Redesigning a minibinder against a MaoC family dehydratase

The target is a MaoC family dehydratase from Alphaproteobacteria. The site poses a mixed problem: a greasy surface of aromatic and aliphatic side chains from its helices lies beside the exposed edge of a strand, with acidic residues nearby. A binder must cover the first without leaving charge stranded there, and pair with the second. The structures and outcomes below are all computed, not measured, and real binding may differ.

Target sequence: MPAVDRAYVGHRFRPVAAVVEPRRLHAFFKAIGETNPAVIDPDESGLVAIPPTYLFCLEMLDADNPFGFVEEIGIGIGDILHADQSFTYHRPVHVGDRLTFQARVSDIFDKKNGQLTFVIQHVAVTDQNGRLAAEIRRTFVIKQEAPLQ

Starting binder sequence: MKLFINFRGNSYEIQVKRDGNRIHIKPIYRSRDDDDDDDDDDISPEDLFELWLLFAVLADRMLASSDGDPDPGSPDRILDAVFK

Folding the sequences together gives this model.
Amino acid sequence: MPAVDRAYVGHRFRPVAAVVEPRRLHAFFKAIGETNPAVIDPDESGLVAIPPTYLFCLEMLDADNPFGFVEEIGIGIGDILHADQSFTYHRPVHVGDRLTFQARVSDIFDKKNGQLTFVIQHVAVTDQNGRLAAEIRRTFVIKQEAPLQ
Amino acid sequence: MKLFINFRGNSYEIQVKRDGNRIHIKPIYRSRDDDDDDDDDDISPEDLFELWLLFAVLADRMLASSDGDPDPGSPDRILDAVFK
């Protein structure tokens, strides 16, 4: 298996734009089993906040090719051992917000003498006012052939 | 918090941690017990995408449960609800 090209550090992917739509969010609340009116109904300001992981579903459902980023940097999907995600919120995100997801490769490094390659993807999520609402960090662990050393 | 699921012949463990404004989802892939031919068990692109969506939904389900009784439910029904 070829190693992931380190020149991809800093590579930026095509932005994904999405709107937090009430019907789609309602379906997600049902899928996660959320029934608490304090969560699913509008608050005092008429706002409904998204649950913590909804950003990922929104990004992926509105992407033309949700696996394009993997293929674009030469990773075989079958070589991915796992992929964790970390969501950091700086501002609440509500129904009606228009979000832009700007992903980049922030780091690529090896562990276990080149047997594992880690690819770090960082996604900046900005709202309609250009403010950073959230950040997503994805860590892909990819199986590689052991080096001859 | 941990949740164990089976999805299309494979077992997975999902670990979820909340630390203030940060939510961390760590899926752990576990092989099938009868796997002696690894080329037939590769995850297709569609399955990997659906698996990641499933992990996100289940992570929020785990975070929403106040009594700590996570029920993974039916993965295919969850995915159908999200896609529709």

In the starting model, a binder strand around Ile23 and Ile25 pairs with the target strand around Gln85 and Phe87, while the first binder helix, from Pro45 to Leu63, lies over the target's Phe56, Phe67 and Phe28. A second binder helix, near the C-terminus, touches the edge of this greasy surface.

The first mutant combined Ala56 to Pro, Ile78 to Pro and Ala81 to Gly. Binder Ala56, in the first helix, made a backbone hydrogen bond to target Thr53; Ile78 and Ala81, in the second, only grazed target Ala31, and Ala81 also Ala27. Predicted binding affinity following these mutations turned out lower, so the parent sequence stayed as it was. The model gave no reliable placement for the new residues. Proline fits poorly inside helices, which may be part of the reason.

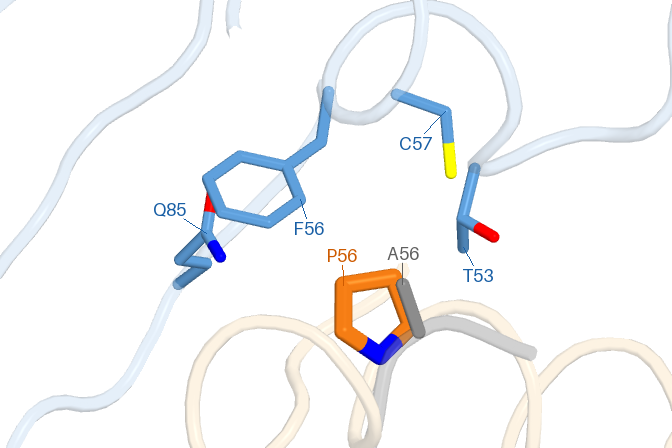
Close-up of Ala56 to Pro near target Thr53, Phe56, Cys57 and Gln85, with the old side chain gray, the new one orange and the target's residues blue. In every panel, a dashed line is a polar contact in that particular model; the description keeps to bonds found in a majority of the models.

The next mutant carried Ile25 to Ala, Ala81 to Trp and Val82 to Arg. Ile25, in the binder strand, packed on target Thr53 and Phe87 and paired through its backbone with Gln85. Ala81 and Val82 had only light contacts, Val82's being with Phe28, Ala31 and Leu61. Upon these mutations, the complex was predicted to form far less readily, and the parent sequence was kept. Again no placement could be trusted. A likely factor is the loss of nonpolar bulk at position 25, though the other two changes confound it.

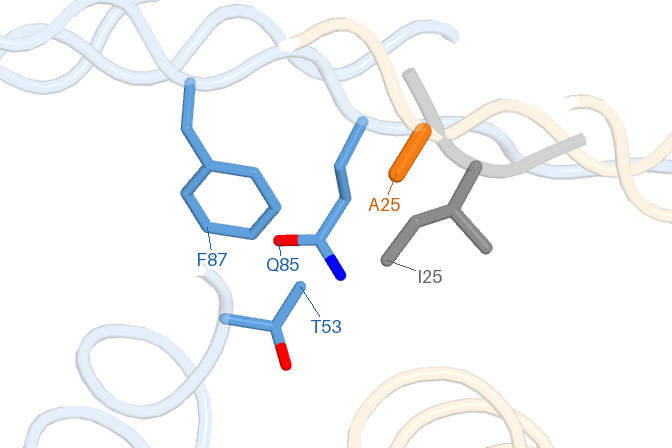
Close-up of Ile25 to Ala, with target Thr53, Gln85 and Phe87.

Ile25 to Met was then paired with Leu53 to Val, a first-helix position where leucine packed on target Phe56 and Cys57. With both mutations, the binder was expected to bind more tightly, and this mutant became the parent sequence. Met25 kept its backbone pairing and packed on Thr53, Gln85 and Phe87, while Val53 touched Phe56 and Cys57 only lightly. Methionine's longer nonpolar side chain may have offset the thinner contact at 53.

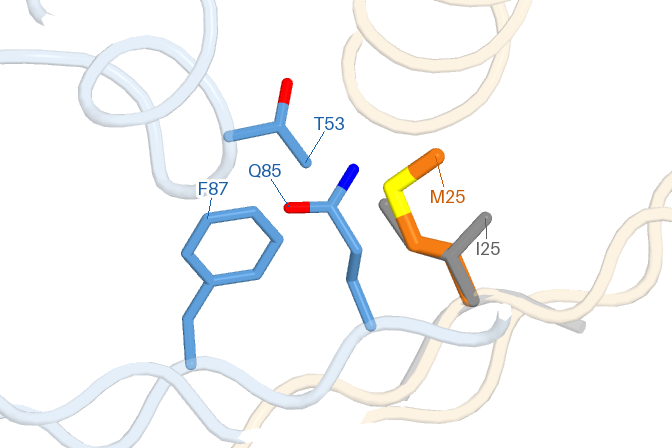
Close-up of Ile25 to Met, with target Thr53, Gln85 and Phe87.

Three mutations followed: Arg22 to Lys, Ile23 to Val and Ala56 to Met. On the binder strand, Arg22 hydrogen-bonded to target Thr88, and Ile23 packed on Pro52 and Tyr89 while pairing with Phe87. Ala56 offered only its backbone bond to Thr53. If these mutations are made, the model expects the binder to bind better; they were carried forward. Met56 kept that bond and added packing on Thr53, Phe56, Gln85 and Phe87, a plausible source of the gain. Lys22 lost its hydrogen bond, and Val23 kept its pairing and Pro52 but not Tyr89.

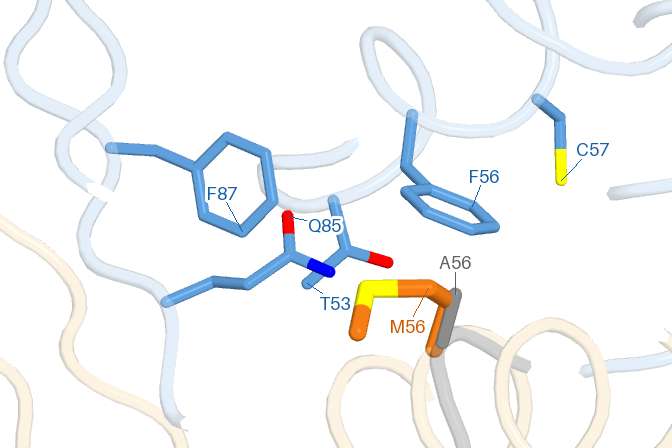
Close-up of Ala56 to Met, with target Thr53, Phe56, Cys57, Gln85 and Phe87.

Pro27 to Val and Met56 to Phe came next. Pro27, at the end of the binder strand, packed on target Ala83; Met56 had the contacts just described. A quick pass on this pair suggested that it would hurt binding badly, so the parent sequence was unchanged. Phe56 showed the same contacts as methionine, and Val27 brushed His82, Ala83 and Asp84. Nearby, binder Asp60 lost its packing on Phe28 and Pro52. The contacts do not fully explain so large a drop; the rigid aromatic ring may fit less easily than methionine.

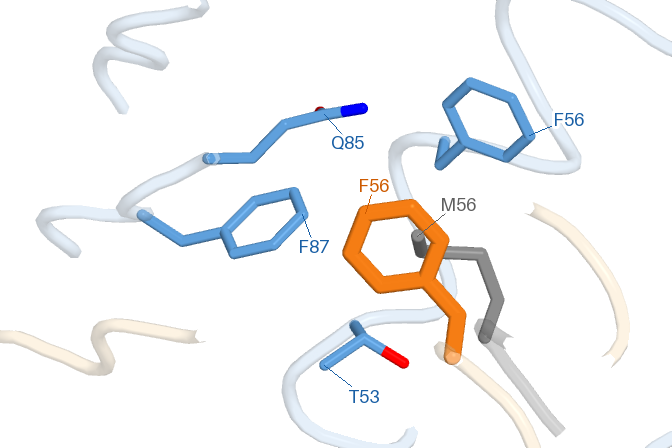
Close-up of Met56 to Phe, with target Thr53, Phe56, Gln85 and Phe87.

The following mutant joined Pro45 to Lys, at the start of the first helix, with Val82 to Ile in the second. Pro45 packed on target Ile77, and Val82 on Leu61. Per the model, binding relative to the parent sequence moved upward, and both mutations were kept. Lys45 formed a salt bridge with target Glu71 and packed on Phe67; Ile82 reached Phe28, Ala31 and Leu61. Opposite charge at one position and added nonpolar bulk at the other could each have helped.

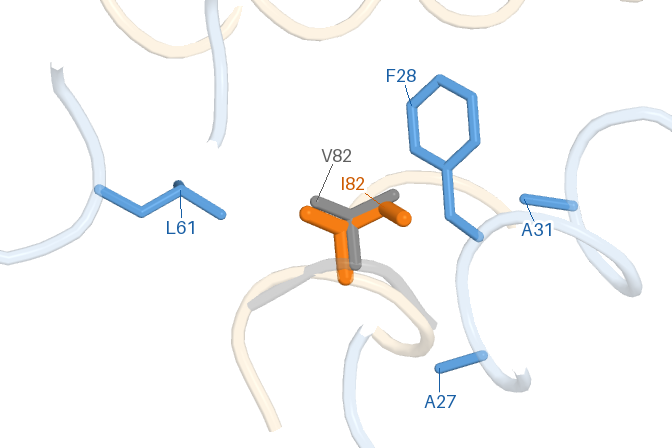
Close-up of Val82 to Ile, with target Ala27, Phe28, Ala31 and Leu61.

Lys45 to Leu, Val57 to Lys and Asp60 to Trp were tried together. Lys45 held the salt bridge to Glu71; Val57 packed on target Phe28, Ala31 and Ile32; and Asp60 hydrogen-bonded to Thr53, both side chain and backbone, while packing on Phe28, Ile32 and Pro51. Predicted affinity following these mutations was far lower, and the parent sequence remained. The binder shifted on the target. Leu45 lost the salt bridge, Lys57 lost Phe28, and Trp60 packed on Phe29, Ile32, Pro51 and Pro52 without the hydrogen bonds. Losing Asp60's polar contacts probably contributed.

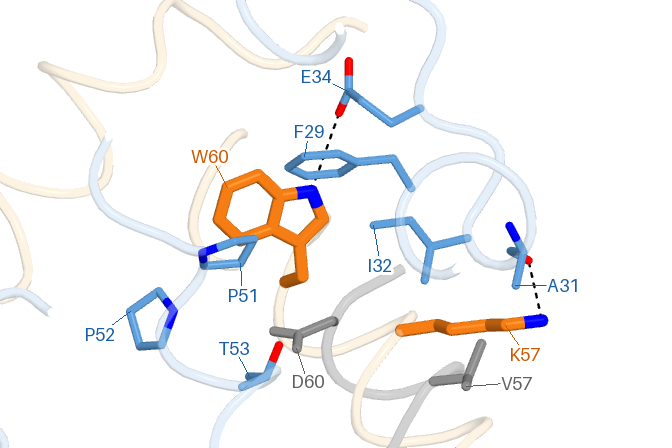
Close-up of Asp60 to Trp and Val57 to Lys, with target Phe29, Ala31, Ile32, Glu34, Pro51, Pro52 and Thr53.

Another mutant contained His24 to Thr, Phe49 to Leu and Arg61 to Lys. His24, on the strand, hydrogen-bonded to target Asp84 and Ser86. Phe49 packed on Phe56, Met60, Leu61, Pro66 and Phe67, and Arg61 packed on Ile32 and hydrogen-bonded to the backbone of Ala31. Upon these mutations, the complex was predicted to form more readily, and the mutant became the parent sequence. Yet the contacts became fewer: Thr24 packed on Ser86, Leu49 on Phe56, Leu61 and Phe67, and Lys61 on Ile32. They do not explain the gain.

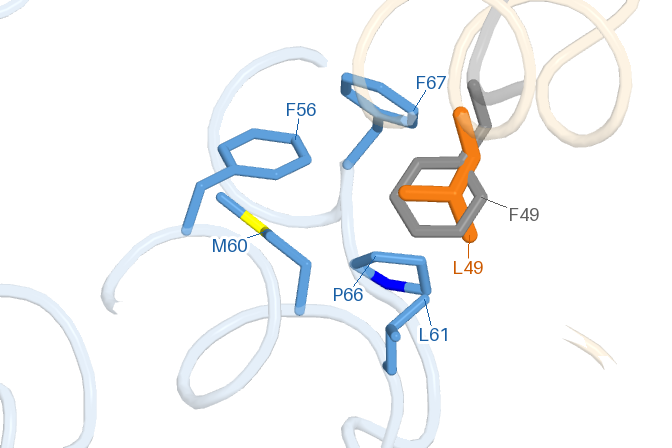
Close-up of Phe49 to Leu, with target Phe56, Met60, Leu61, Pro66 and Phe67.

Arg18 to Tyr, Met56 to Phe and Lys61 to Arg were combined next. Arg18, on a neighboring binder strand, grazed target Pro52; Met56 packed around Phe56 and Phe87; Lys61 lay on Ile32. With these mutations, the binder was expected to bind much less tightly, and the parent sequence stayed. Tyr18 packed on Pro52, Phe56 matched methionine's contacts, and Arg61 regained its hydrogen bond to Ala31. Asp60 lost packing on Phe28 and Pro51, but the contacts leave most of the drop unexplained.

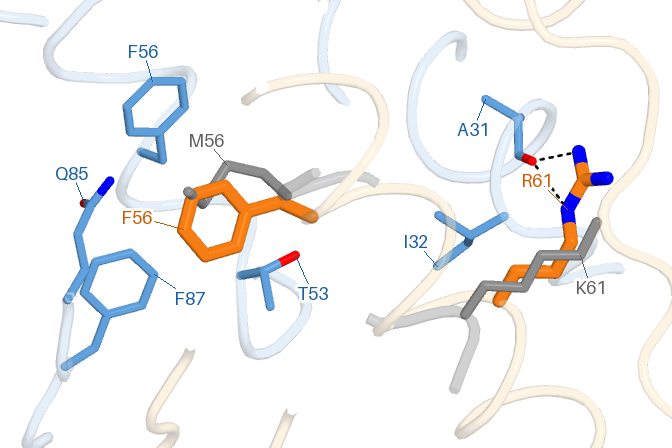
Close-up of Met56 to Phe and Lys61 to Arg, with target Ala31, Ile32, Thr53, Phe56, Gln85 and Phe87.

Ile43 to Leu, in the loop before the first helix, accompanied Ala81 to Ile. Ile43 grazed target Ile77 and Gly78, and Ala81 grazed Ala27. If these mutations are made, the binder is predicted to bind about equally well; they were not carried forward. Leu43 had no steady contact, whereas Ile81 packed on Ala27, Lys30 and Ala31. Extra nonpolar contact at this rim may simply add little.

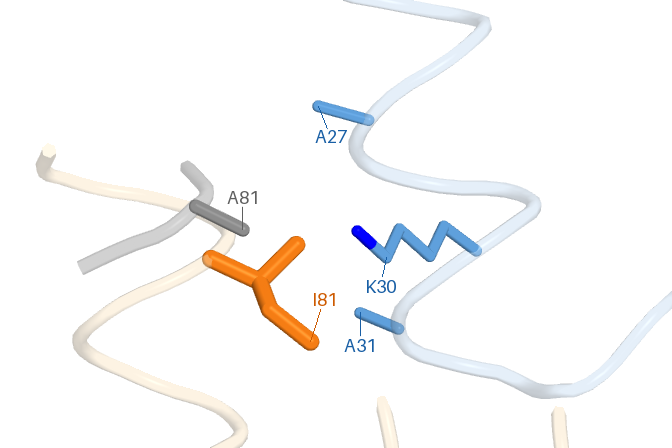
Close-up of Ala81 to Ile, with target Ala27, Lys30 and Ala31.

The next trio was Lys22 to Arg, Val23 to Trp and Asp60 to Asn. Lys22 packed on target Ser86, Val23 on Pro52 beside its pairing with Phe87, and Asp60 held Thr53. A quick pass predicted serious harm to binding, and the parent sequence was retained. Arg22 made only light contacts, Trp23 added Tyr89, and Asn60 kept its hydrogen bonds but lost Pro51. The loss of Asp60's negative charge may matter, but Trp23's bulk is an equally open explanation.

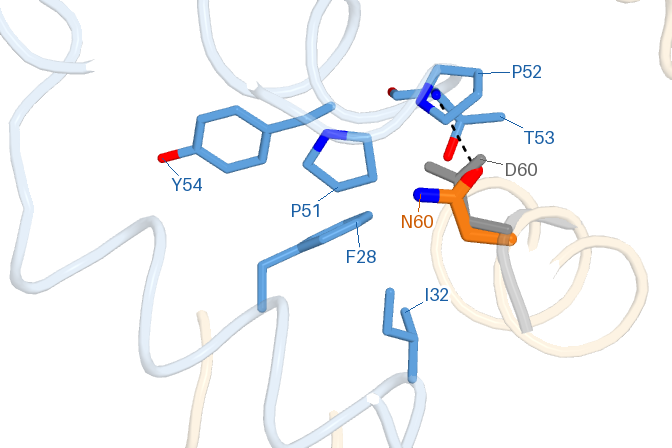
Close-up of Asp60 to Asn, with target Phe28, Ile32, Pro51, Pro52, Thr53 and Tyr54.

Lys26 to Gln, Lys45 to Tyr and Asp60 to Ile formed another mutant. Lys26, on the strand, packed on target Asp84; Lys45 bridged to Glu71; Asp60 bonded to Thr53. Per the model, binding moved sharply downward, so the parent sequence was unchanged. No trustworthy placement emerged. All three mutations removed a charge, and isoleucine cannot replace aspartate's side-chain hydrogen bonds, a plausible part of the loss.

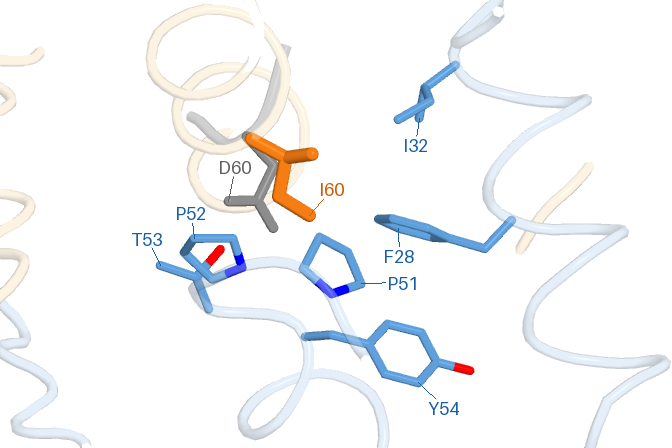
Close-up of Asp60 to Ile, with target Phe28, Ile32, Pro51, Pro52, Thr53 and Tyr54.

Val23 to Thr was tested with Ile82 to Pro. Val23 packed on target Pro52 and paired with Phe87; Ile82 packed on Ala27 and Phe28. Predicted affinity following the two mutations was far lower, and the parent sequence stayed. Thr23 kept both contacts, but Pro82 lost steady contact with the target. Proline's poor fit within a helix is a likely contributor.

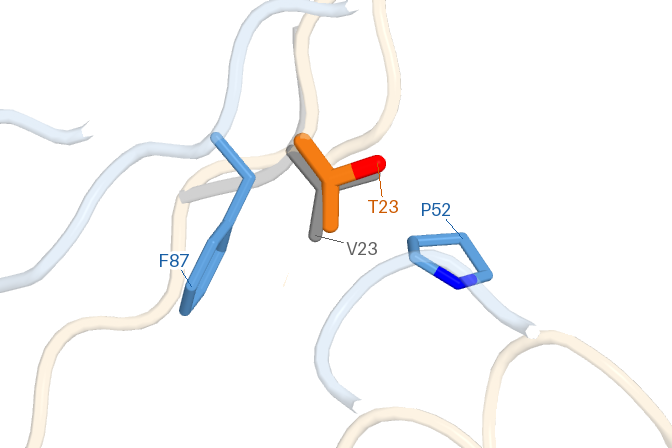
Close-up of Val23 to Thr, with target Pro52 and Phe87.

Gln15 to Glu, Pro27 to Ile and Met56 to Ala followed. Gln15 had no steady target contact, Pro27 packed on target Ala83, and Met56 packed on Thr53, Phe56, Gln85 and Phe87. Upon these mutations, the complex was predicted to form less readily, and the parent sequence was kept. Ile27 gained backbone pairing with Ala83. Ala56 kept only its backbone bond to Thr53, so lost side-chain packing may have weakened the complex, even though Met25 gained contact with Thr53 and Phe87.

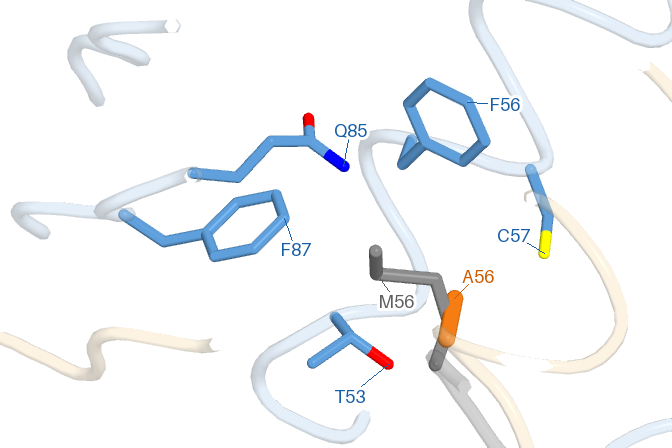
Close-up of Met56 to Ala, with target Thr53, Phe56, Cys57, Gln85 and Phe87.

Leu49 to Ile, Asp60 to Gln and Phe83 to Leu came together. Leu49 packed on target Phe56, Leu61 and Phe67, Asp60 held Thr53, and Phe83, in the second helix, packed on Leu61. With these mutations, the binder was expected to bind far less tightly, leaving the parent sequence in place. Ile49 kept only Phe67, while Gln60 and Leu83 retained their predecessors' contacts. Gln60 is uncharged and longer than aspartate, which may add to the loss at 49.

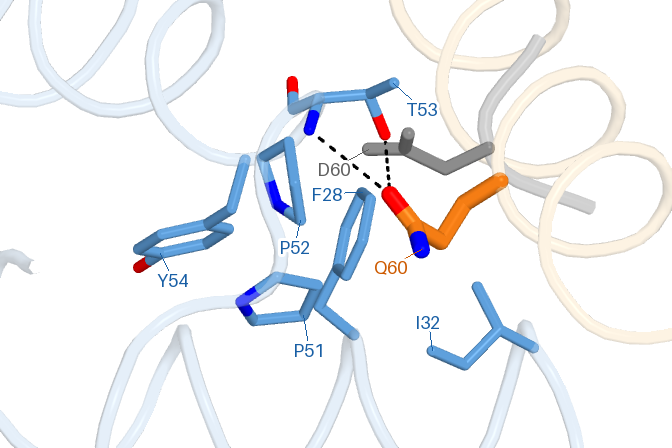
Close-up of Asp60 to Gln, with target Phe28, Ile32, Pro51, Pro52, Thr53 and Tyr54.

Leu49 to Phe, restoring the starting residue, was joined by Val57 to Arg. Leu49 packed on target Phe56, Leu61 and Phe67; Val57 on Phe28 and Ala31. If these mutations are made, the binder is predicted to bind much worse, and the parent sequence stood. Neither new side chain had a dependable placement. Arginine's charge probably suits the nonpolar surface near Phe28 poorly.

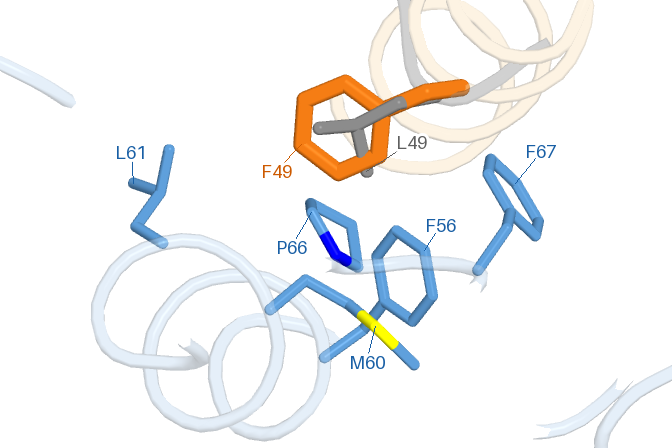
Close-up of Leu49 to Phe, with target Phe56, Met60, Leu61, Pro66 and Phe67.

The last mutant brought Met56 to Ala, Asp60 to Asn and Ile82 to Met. Met56 packed around target Phe56 and Phe87, Asp60 bonded to Thr53, and Ile82 packed on Ala27 and Phe28. A quick pass suggested weaker predicted binding, and the parent sequence was not replaced. Ala56 kept its backbone bond and Phe56 but lost the other packing. Asn60 retained aspartate's contacts, and Met82 added Cys57. The reduced nonpolar surface at 56 is one plausible cause.

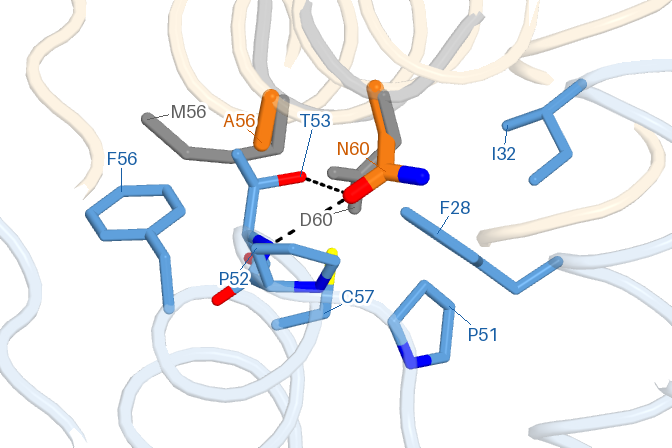
Close-up of Asp60 to Asn and Met56 to Ala, with target Phe28, Ile32, Pro51, Pro52, Thr53, Phe56 and Cys57.

The best sequence overall was therefore the mutant that introduced Thr24, Leu49 and Lys61 on top of the earlier accepted mutations. Its predicted binding was far better than that of the starting design.

Final binder sequence: MKLFINFRGNSYEIQVKRDGNKVTMKPIYRSRDDDDDDDDDDISKEDLLELWVLFMVLADKMLASSDGDPDPGSPDRILDAIFK

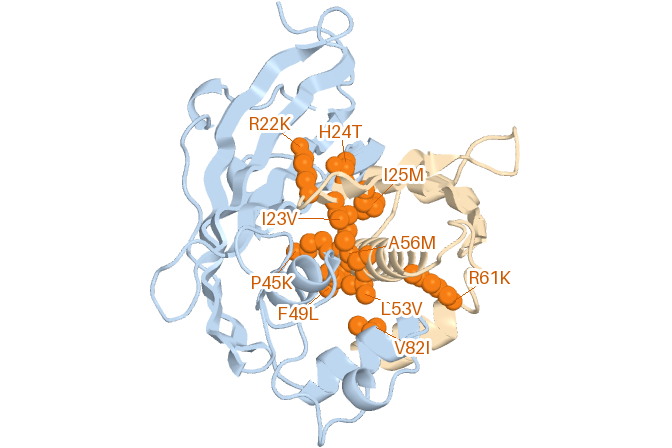
The whole final complex, with the target pale blue, the binder pale orange and the side chains that differ from the start shown as orange spheres.

For this target, the predictions favor a nonpolar first-helix face with one well-placed acid. Position 56 wants a flexible, nonpolar side chain: methionine arrived with a gain, while alanine and phenylalanine appeared only in weaker mutants. Position 57 favors valine over lysine or arginine, and position 49 favors leucine in the final setting. Asp60 looks important beside Thr53. Every replacement tried there accompanied a loss, even when the hydrogen bonds survived, but never alone, so its share is uncertain.

On the strand, the predictions favor methionine at 25 and valine at 23, with backbone pairing to Gln85 and Phe87 preserved. Lys45 suits Glu71 through opposite charge, and Ile82 suits the nonpolar patch at Ala27 and Phe28. Position 81 seems more tolerant, at least of isoleucine. The choices to avoid are proline within the helices, positive charge facing Phe28 and Ala31, and loss of the acid near Thr53. Because mutations were grouped, these are preferences to test singly, not settled rules.